Side-chain edits in a minibinder against a Variovorax PqiC family protein

Target, the PqiC family protein from Variovorax: MTPSHSLSNRPVGAGRRASSPSRRPWALAAATLGALLALGGCAGSGPPAYFTLAEPVPPAEVLRAPGQSPLAIELAPLQMPERWARPQLVVRQAGEAQGRAHILETARWTSTFESELRDALSAGVAGRLSALDQSRTPAPRGQVVYRVSVQMVDFDAELGGQVRAAFNWTLRRADSDERALACGLAFNQPAPDGVDGVALATRRISGQLAAAIARGIAALADSRPATGADAGSCR

Starting minibinder: SEEEDLKNLSEDERKFMKKLLKKAKKSLESGVYDDELEKIILKNKDKVIEILKKIPSYSKFHKELHMIKFILQ

In silico complex, binder last:
């Protein structure tokens, strides 16, 4: 380490003219170390950080055991405004005007945001219901299928603030043309400083949405009113 | 702040909107759909739509505003 080495530079005496070369090796070493630190400092501009939204379903959130009357879900492709339907995280700096956004080069979802969120919802809803998503895996014959349509209406990710998102969704039995349930809800989660906080907040929101959808399907399957904190959002 | 989010509304618009926001908040907290709120919104659709244009999208009321927008659909 490093600073005291530069202090030893004294070209003294006639013979110390050759000592000029000794500073050159240190200057080259310091330059190479500085270049290595610059390359290491450019690690923030190196390979992107990749984030997922899927997470295991908490056991306490399982609403229907595998032994109950089986059902399947069918999750339609997620509807999402194009400005957010990309691999890059789209964020806003704290205090910045809401019309200004930053598309991050070095922070990405592992696929497009739409695809990542859809996959998280598929796993999160199906897992809470002990079900298969037949849009991805053919369900056994004779299971009642519930079609799920989800639209993300709005999204705002403020670095060091919160992530907010608003969704509308519909739930219906596939063997019926009648709409069974139409719902709308907005969520927010704290996003501590940095892009990791935004990714975590978004993951928590996707879990909240999956839980709300699963509760609606369970209510329809059991011919009872929706229950829980999201029940007021459905008609 | 609440005052900041509603600053572009007239006094009458602000009073009306505070009533809707309060009812929406209670509905979200209780988990009970408010049929009276729905009736008020649908009876006053054009007024509600015009007021919503004057409120920031990402206000502190974003959950309540989304419920009102959902009812308008």

The site has two parts. Helix 4 of the binder, through H62, K63, H66 and F70, lies across target strands that include R164 to N168 and A182 to N188, with the binder's Y58 in a loop at one edge. The binder's G31, Y33 and E38 meet the target's C-terminal segment, G232 to R235. Throughout, residues numbered up to 73 are the binder's and higher numbers are the target's. All structures and binding outcomes here are computed predictions, and none is measured in an assay.

The first mutant carries H62F, replacing a helix 4 histidine that rests on the target's R164 and A186. Once this edit is made, the binder is predicted to grip the target more tightly than the starting design does. The phenylalanine keeps both contacts and adds A165 and A166, although the neighbouring K63 loses its hydrogen bond to N188. A nonpolar ring probably suits this alanine-rich surface better than a polar one. The mutant becomes the running best.

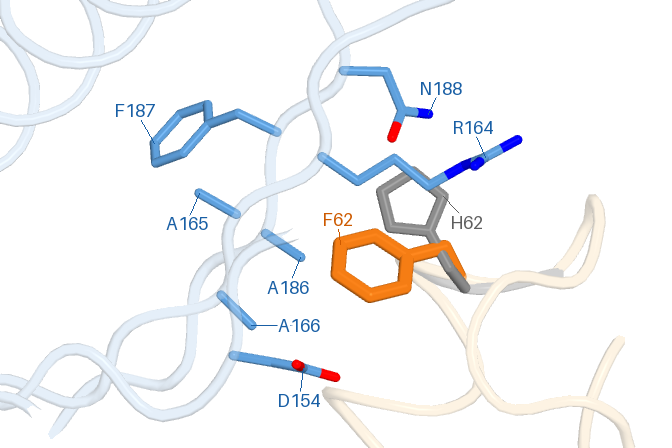
H62F beside target residues D154, R164, A165, A166 and A186, with the old side chain in gray, the new one in orange and the target's residues in blue. The close-ups each come from a single predicted structure, whose polar contacts are dashed; the text goes by what most predictions agree on, which may be fewer bonds.

F62A removes that ring from R164, A165, A166 and A186. The edit pushes predicted binding sharply downward, and F62 stays. Alanine only grazes R164, A186 and N188, which suggests that a methyl group is too small to cover the patch.

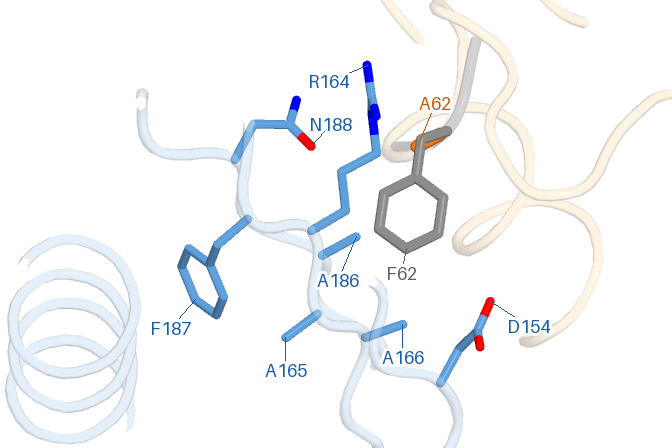
F62A beside target residues R164, A165, A166, A186 and N188.

F62L exchanges the same ring, over the same patch, for a branched aliphatic chain. Given this edit, binding is expected to be greatly diminished, and it is not kept. The mutant cannot be placed reliably on the target, so its contacts are unknown. Hydrophobicity alone appears insufficient here, and a flat ring may matter.

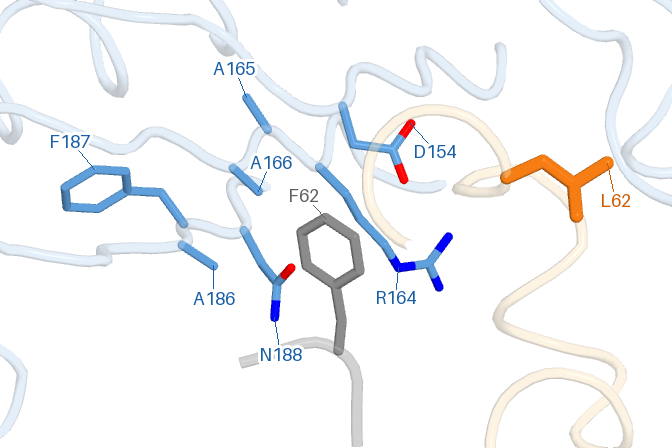
F62L overlaid on the earlier design's pose, near target residues R164, A165, A166 and A186.

H66A shortens a helix 4 histidine that lies against the target's V153, A166, G184, L185 and A186 and hydrogen bonds to N168 and the backbone of F167. With this edit, the complex is predicted to form far less readily, so H66 stays. No dependable bound structure emerges, but alanine has neither the bulk nor the polar side-chain atoms to reproduce those interactions, a likely cause of the loss.

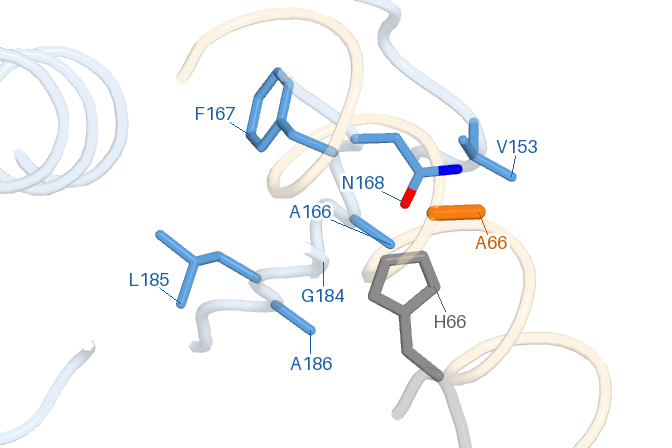
H66A overlaid on the earlier design's pose, near target residues V153, A166, F167, N168 and L185.

K63L replaces a helix 4 lysine that leans on the target's A186 and F187. Next to the running best, this variant is predicted to bind much worse, and it is dropped. Its position on the target is uncertain. The old contacts do not explain the result, since leucine could in principle pack there too and the hydrogen bond to N188 is already absent from the running best.

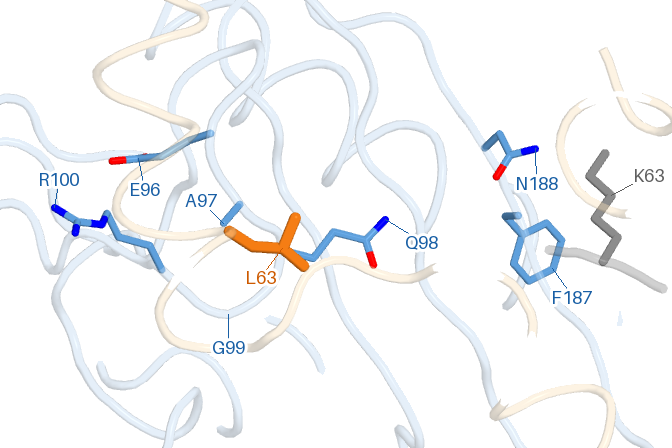
K63L overlaid on the earlier design's pose, near target residues E96 to R100, F187 and N188.

F70Q puts an amide near the end of helix 4, where phenylalanine contacts the target's N168, A182, C183, G184 and R235. Once it is made, the binder is expected to hold the target far more loosely than the running best does, and F70 is retained. The modelled complex is too uncertain to read. A flexible polar chain is probably a poor substitute for a broad ring over these mostly small residues.

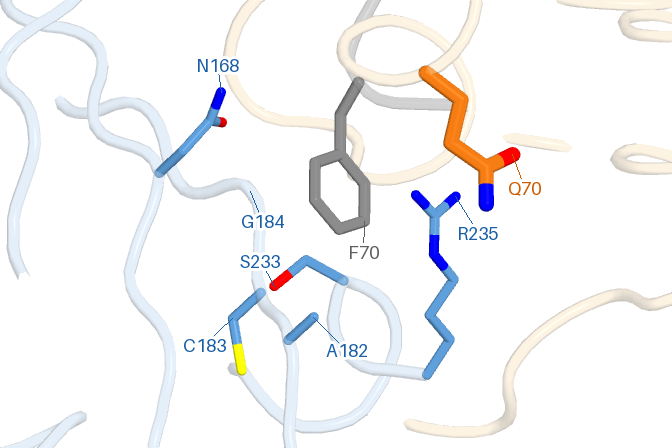
F70Q overlaid on the earlier design's pose, near target residues N168, A182, C183, G184 and R235.

The next mutant combines F62L and F70L, replacing the rings over the target's R164 to A166 and A182 to G184, respectively. Together they push computed binding steeply downward, and neither is kept. No reliable placement is found. F62L alone already causes a large predicted loss, so the effect of leucine at position 70 cannot be separated out.

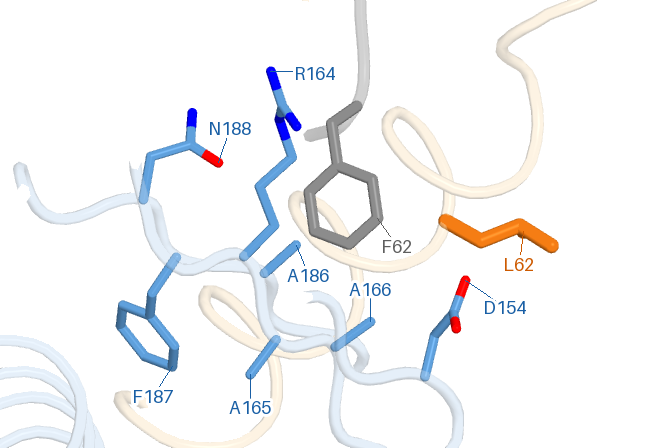
F62L from the double mutant, overlaid on the earlier design's pose near target residues R164, A165, A166 and A186.

M67F changes a helix 4 methionine that only brushes the target's G232 and S233. Given this edit, the expected binding is improved. The phenylalanine settles against both residues, and the binder's L28 also comes to rest on S233. The rigid ring probably fills loosely packed space beside the target's C-terminal segment. F67 joins F62 in the running best.

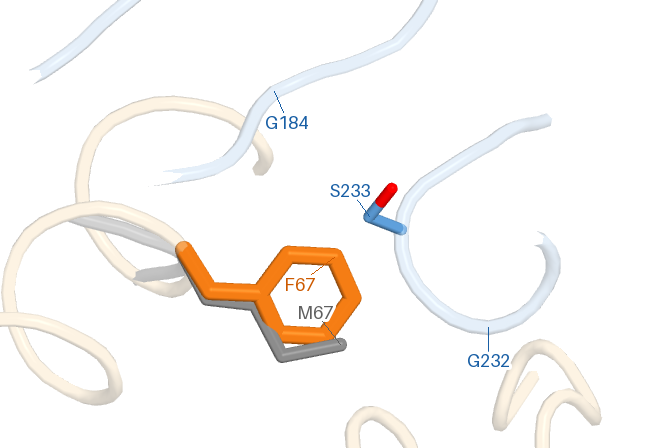
M67F beside target residues G184, G232 and S233.

Y33I replaces a binder loop tyrosine that lies against the target's C234 and R235. If the binder undergoes this edit, its complex is predicted to form less readily, so Y33 stays. Isoleucine contacts S233 instead. Elsewhere in the binder, S27 loses a hydrogen bond to the backbone of G232 and L28 leaves S233, while the backbone of Q73 gains a hydrogen bond to R235. The shorter side chain seems unable to reach the target's last residues.

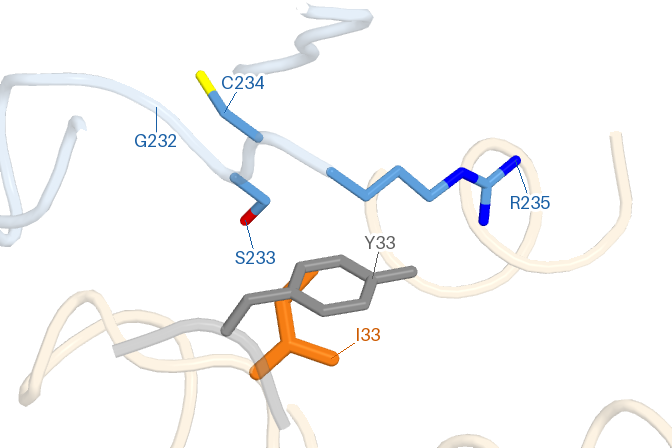
Y33I beside target residues G232, S233, C234 and R235.

H66L returns to the histidine, which now sits on A166, L185 and A186 and still hydrogen bonds to N168 and the F167 backbone. Compared with the running best, the variant binds much worse in the prediction and is set aside. It has no trustworthy bound arrangement. Leucine restores bulk that alanine lacks, so the two losses together suggest a need for histidine's hydrogen bonds or its flat shape.

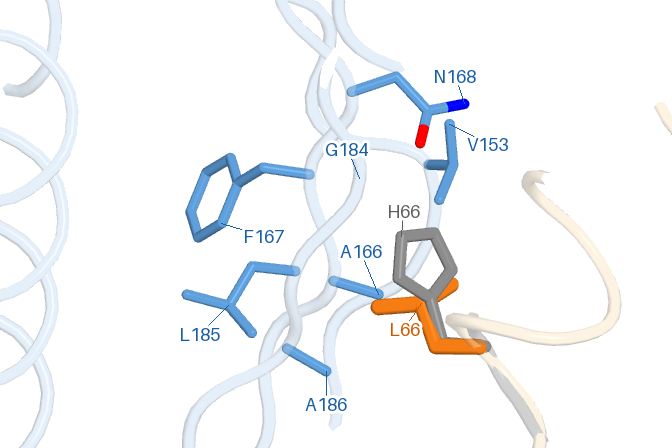
H66L overlaid on the earlier design's pose, near target residues A166, F167, N168, L185 and A186.

Y58W enlarges a loop tyrosine that contacts the target's Q98, D154, D156 and R164 and hydrogen bonds to D154. With tryptophan in place, the modelled grip is far looser than that of the running best, and the edit is discarded. W58 adds contacts with F155 and A165 and makes backbone hydrogen bonds to Q98 and R164, but lacks the bond to D154. The binder's S27 switches its hydrogen bond from G232 to S233, and L28 loses its contact. The wider coverage apparently cannot offset the missing hydroxyl or the altered fit.

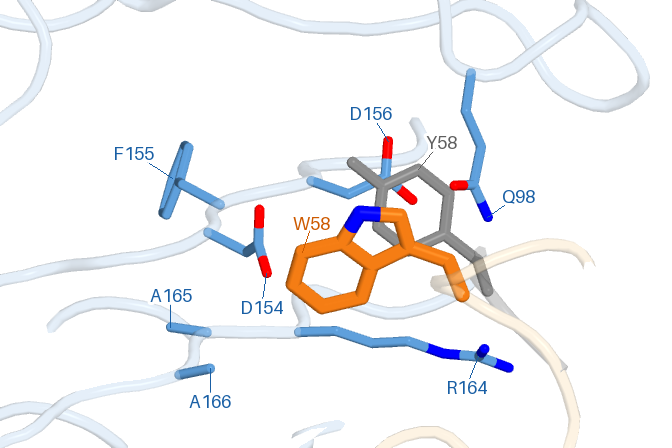
Y58W beside target residues Q98, D154, F155, D156, R164 and A165.

Y58L puts a smaller residue in place of the same tyrosine, among Q98, D154, D156 and R164. This drives predicted binding far downward, and Y58 remains. The new contacts cannot be assigned with confidence. Leucine, like tryptophan, lacks the phenol group, which may be what fits this charged edge of the site.

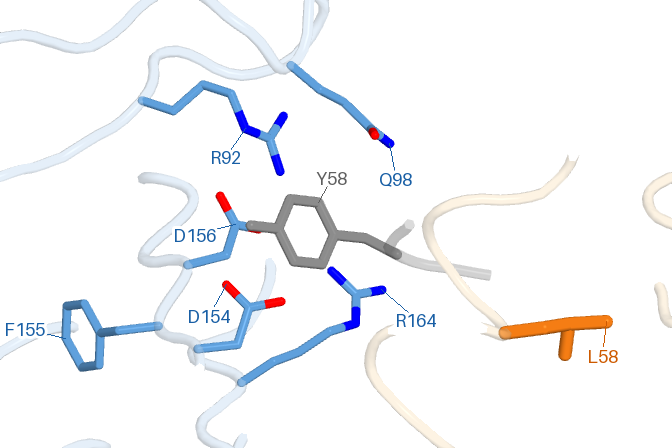
Y58L overlaid on the earlier design's pose, near target residues Q98, D154, D156 and R164.

F62N places a small amide where the ring currently covers the target's R164, A165 and A186. Given this edit, binding is expected to be much diminished, and it is not carried forward. The binder adopts a different pose, with N62 against the target's P81 and Y58 parted from D154 and D156. As with alanine and leucine, the result suggests that an aromatic ring here anchors the helix on the strands.

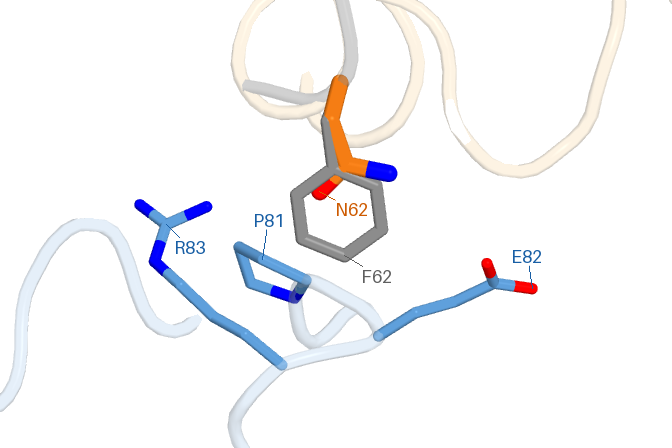
F62N with the old binder overlaid on the new pose, near target residues P81, E82 and R83.

I71Y enlarges a helix 4 isoleucine that makes only glancing contact with the target's R235. After this edit, the complex is predicted to form much less readily, so I71 stays. The tyrosine merely skims S233 and R235, and the binder's L28 loses its contact with S233. These small changes do not explain so large a drop.

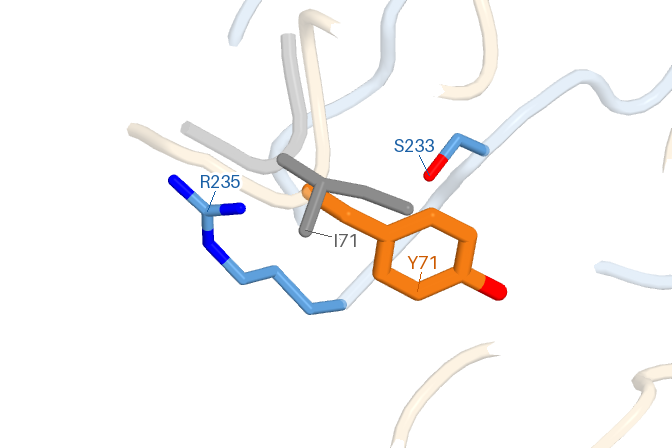
I71Y beside target residues S233 and R235.

E38Q and F62Y are made together. E38, in helix 3, forms a salt bridge with the target's R235, while F62 rests on R164, A165 and A186. Next to the running best, the double mutant is predicted to bind better, and both edits are carried forward. Q38 holds R235 through a hydrogen bond, and Y62 keeps the ring's packing while adding a hydrogen bond to the target's D154. That added bond is a plausible source of the gain, but neither edit is tested alone, so neither can be credited.

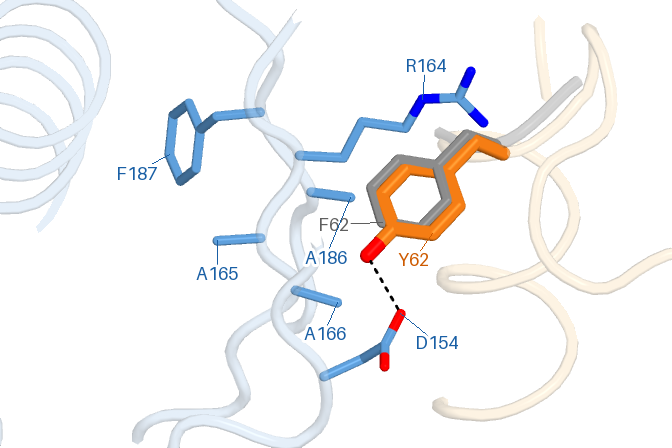
F62Y from the double mutant, beside target residues D154, R164, A165 and A186.

Q73N shortens the binder's terminal glutamine, which hydrogen bonds to the target's N168. Once it is made, the binder is expected to grip about as tightly as the running best does, and Q73 is retained. Asparagine makes only faint contact with N168 and R235, which suggests that the hydrogen bond at this chain end contributes little.

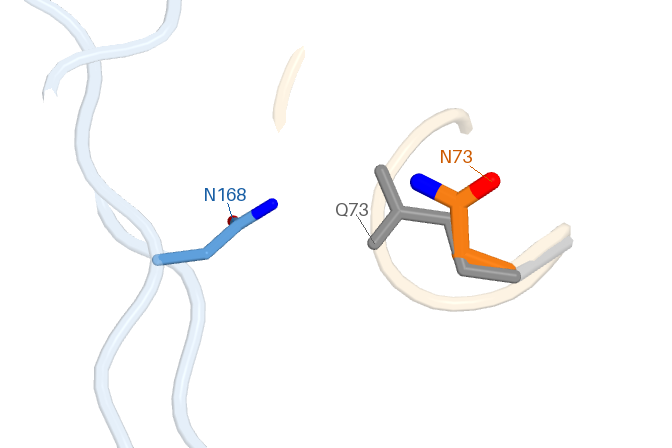
Q73N beside target residue N168.

The best design overall carries E38Q, H62Y and M67F. It is predicted to bind far better than the starting design, and its interface is modelled with confidence.

Final minibinder: SEEEDLKNLSEDERKFMKKLLKKAKKSLESGVYDDELQKIILKNKDKVIEILKKIPSYSKFYKELHFIKFILQ

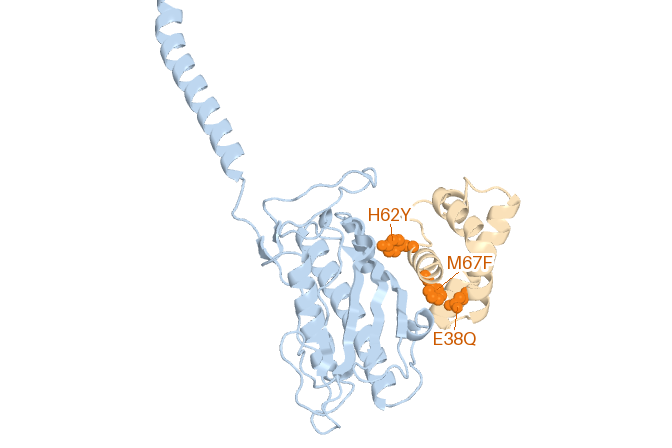
The final complex, with the target in pale blue, the binder in pale orange and the side chains that differ from the start as orange spheres.

Against this target, the predictions favor a helix that lays flat rings over the small residues of the strands. Binder position 62 calls for phenylalanine or tyrosine over R164, A165 and A186, position 66 for a histidine that bonds to N168 and the F167 backbone, and position 70 for phenylalanine over A182 to G184. Beside them, tyrosine is favored at 58, where it bonds to D154, and lysine over leucine at 63. At the target's C-terminal segment, the predictions favor phenylalanine at 67 and tyrosine at 33. Neutral glutamine can partner R235 from position 38, at least alongside Y62, and position 73 accepts either amide. The changes to avoid, on these predictions, are aliphatic or small polar replacements for the interface rings, tryptophan at 58 and tyrosine at 71.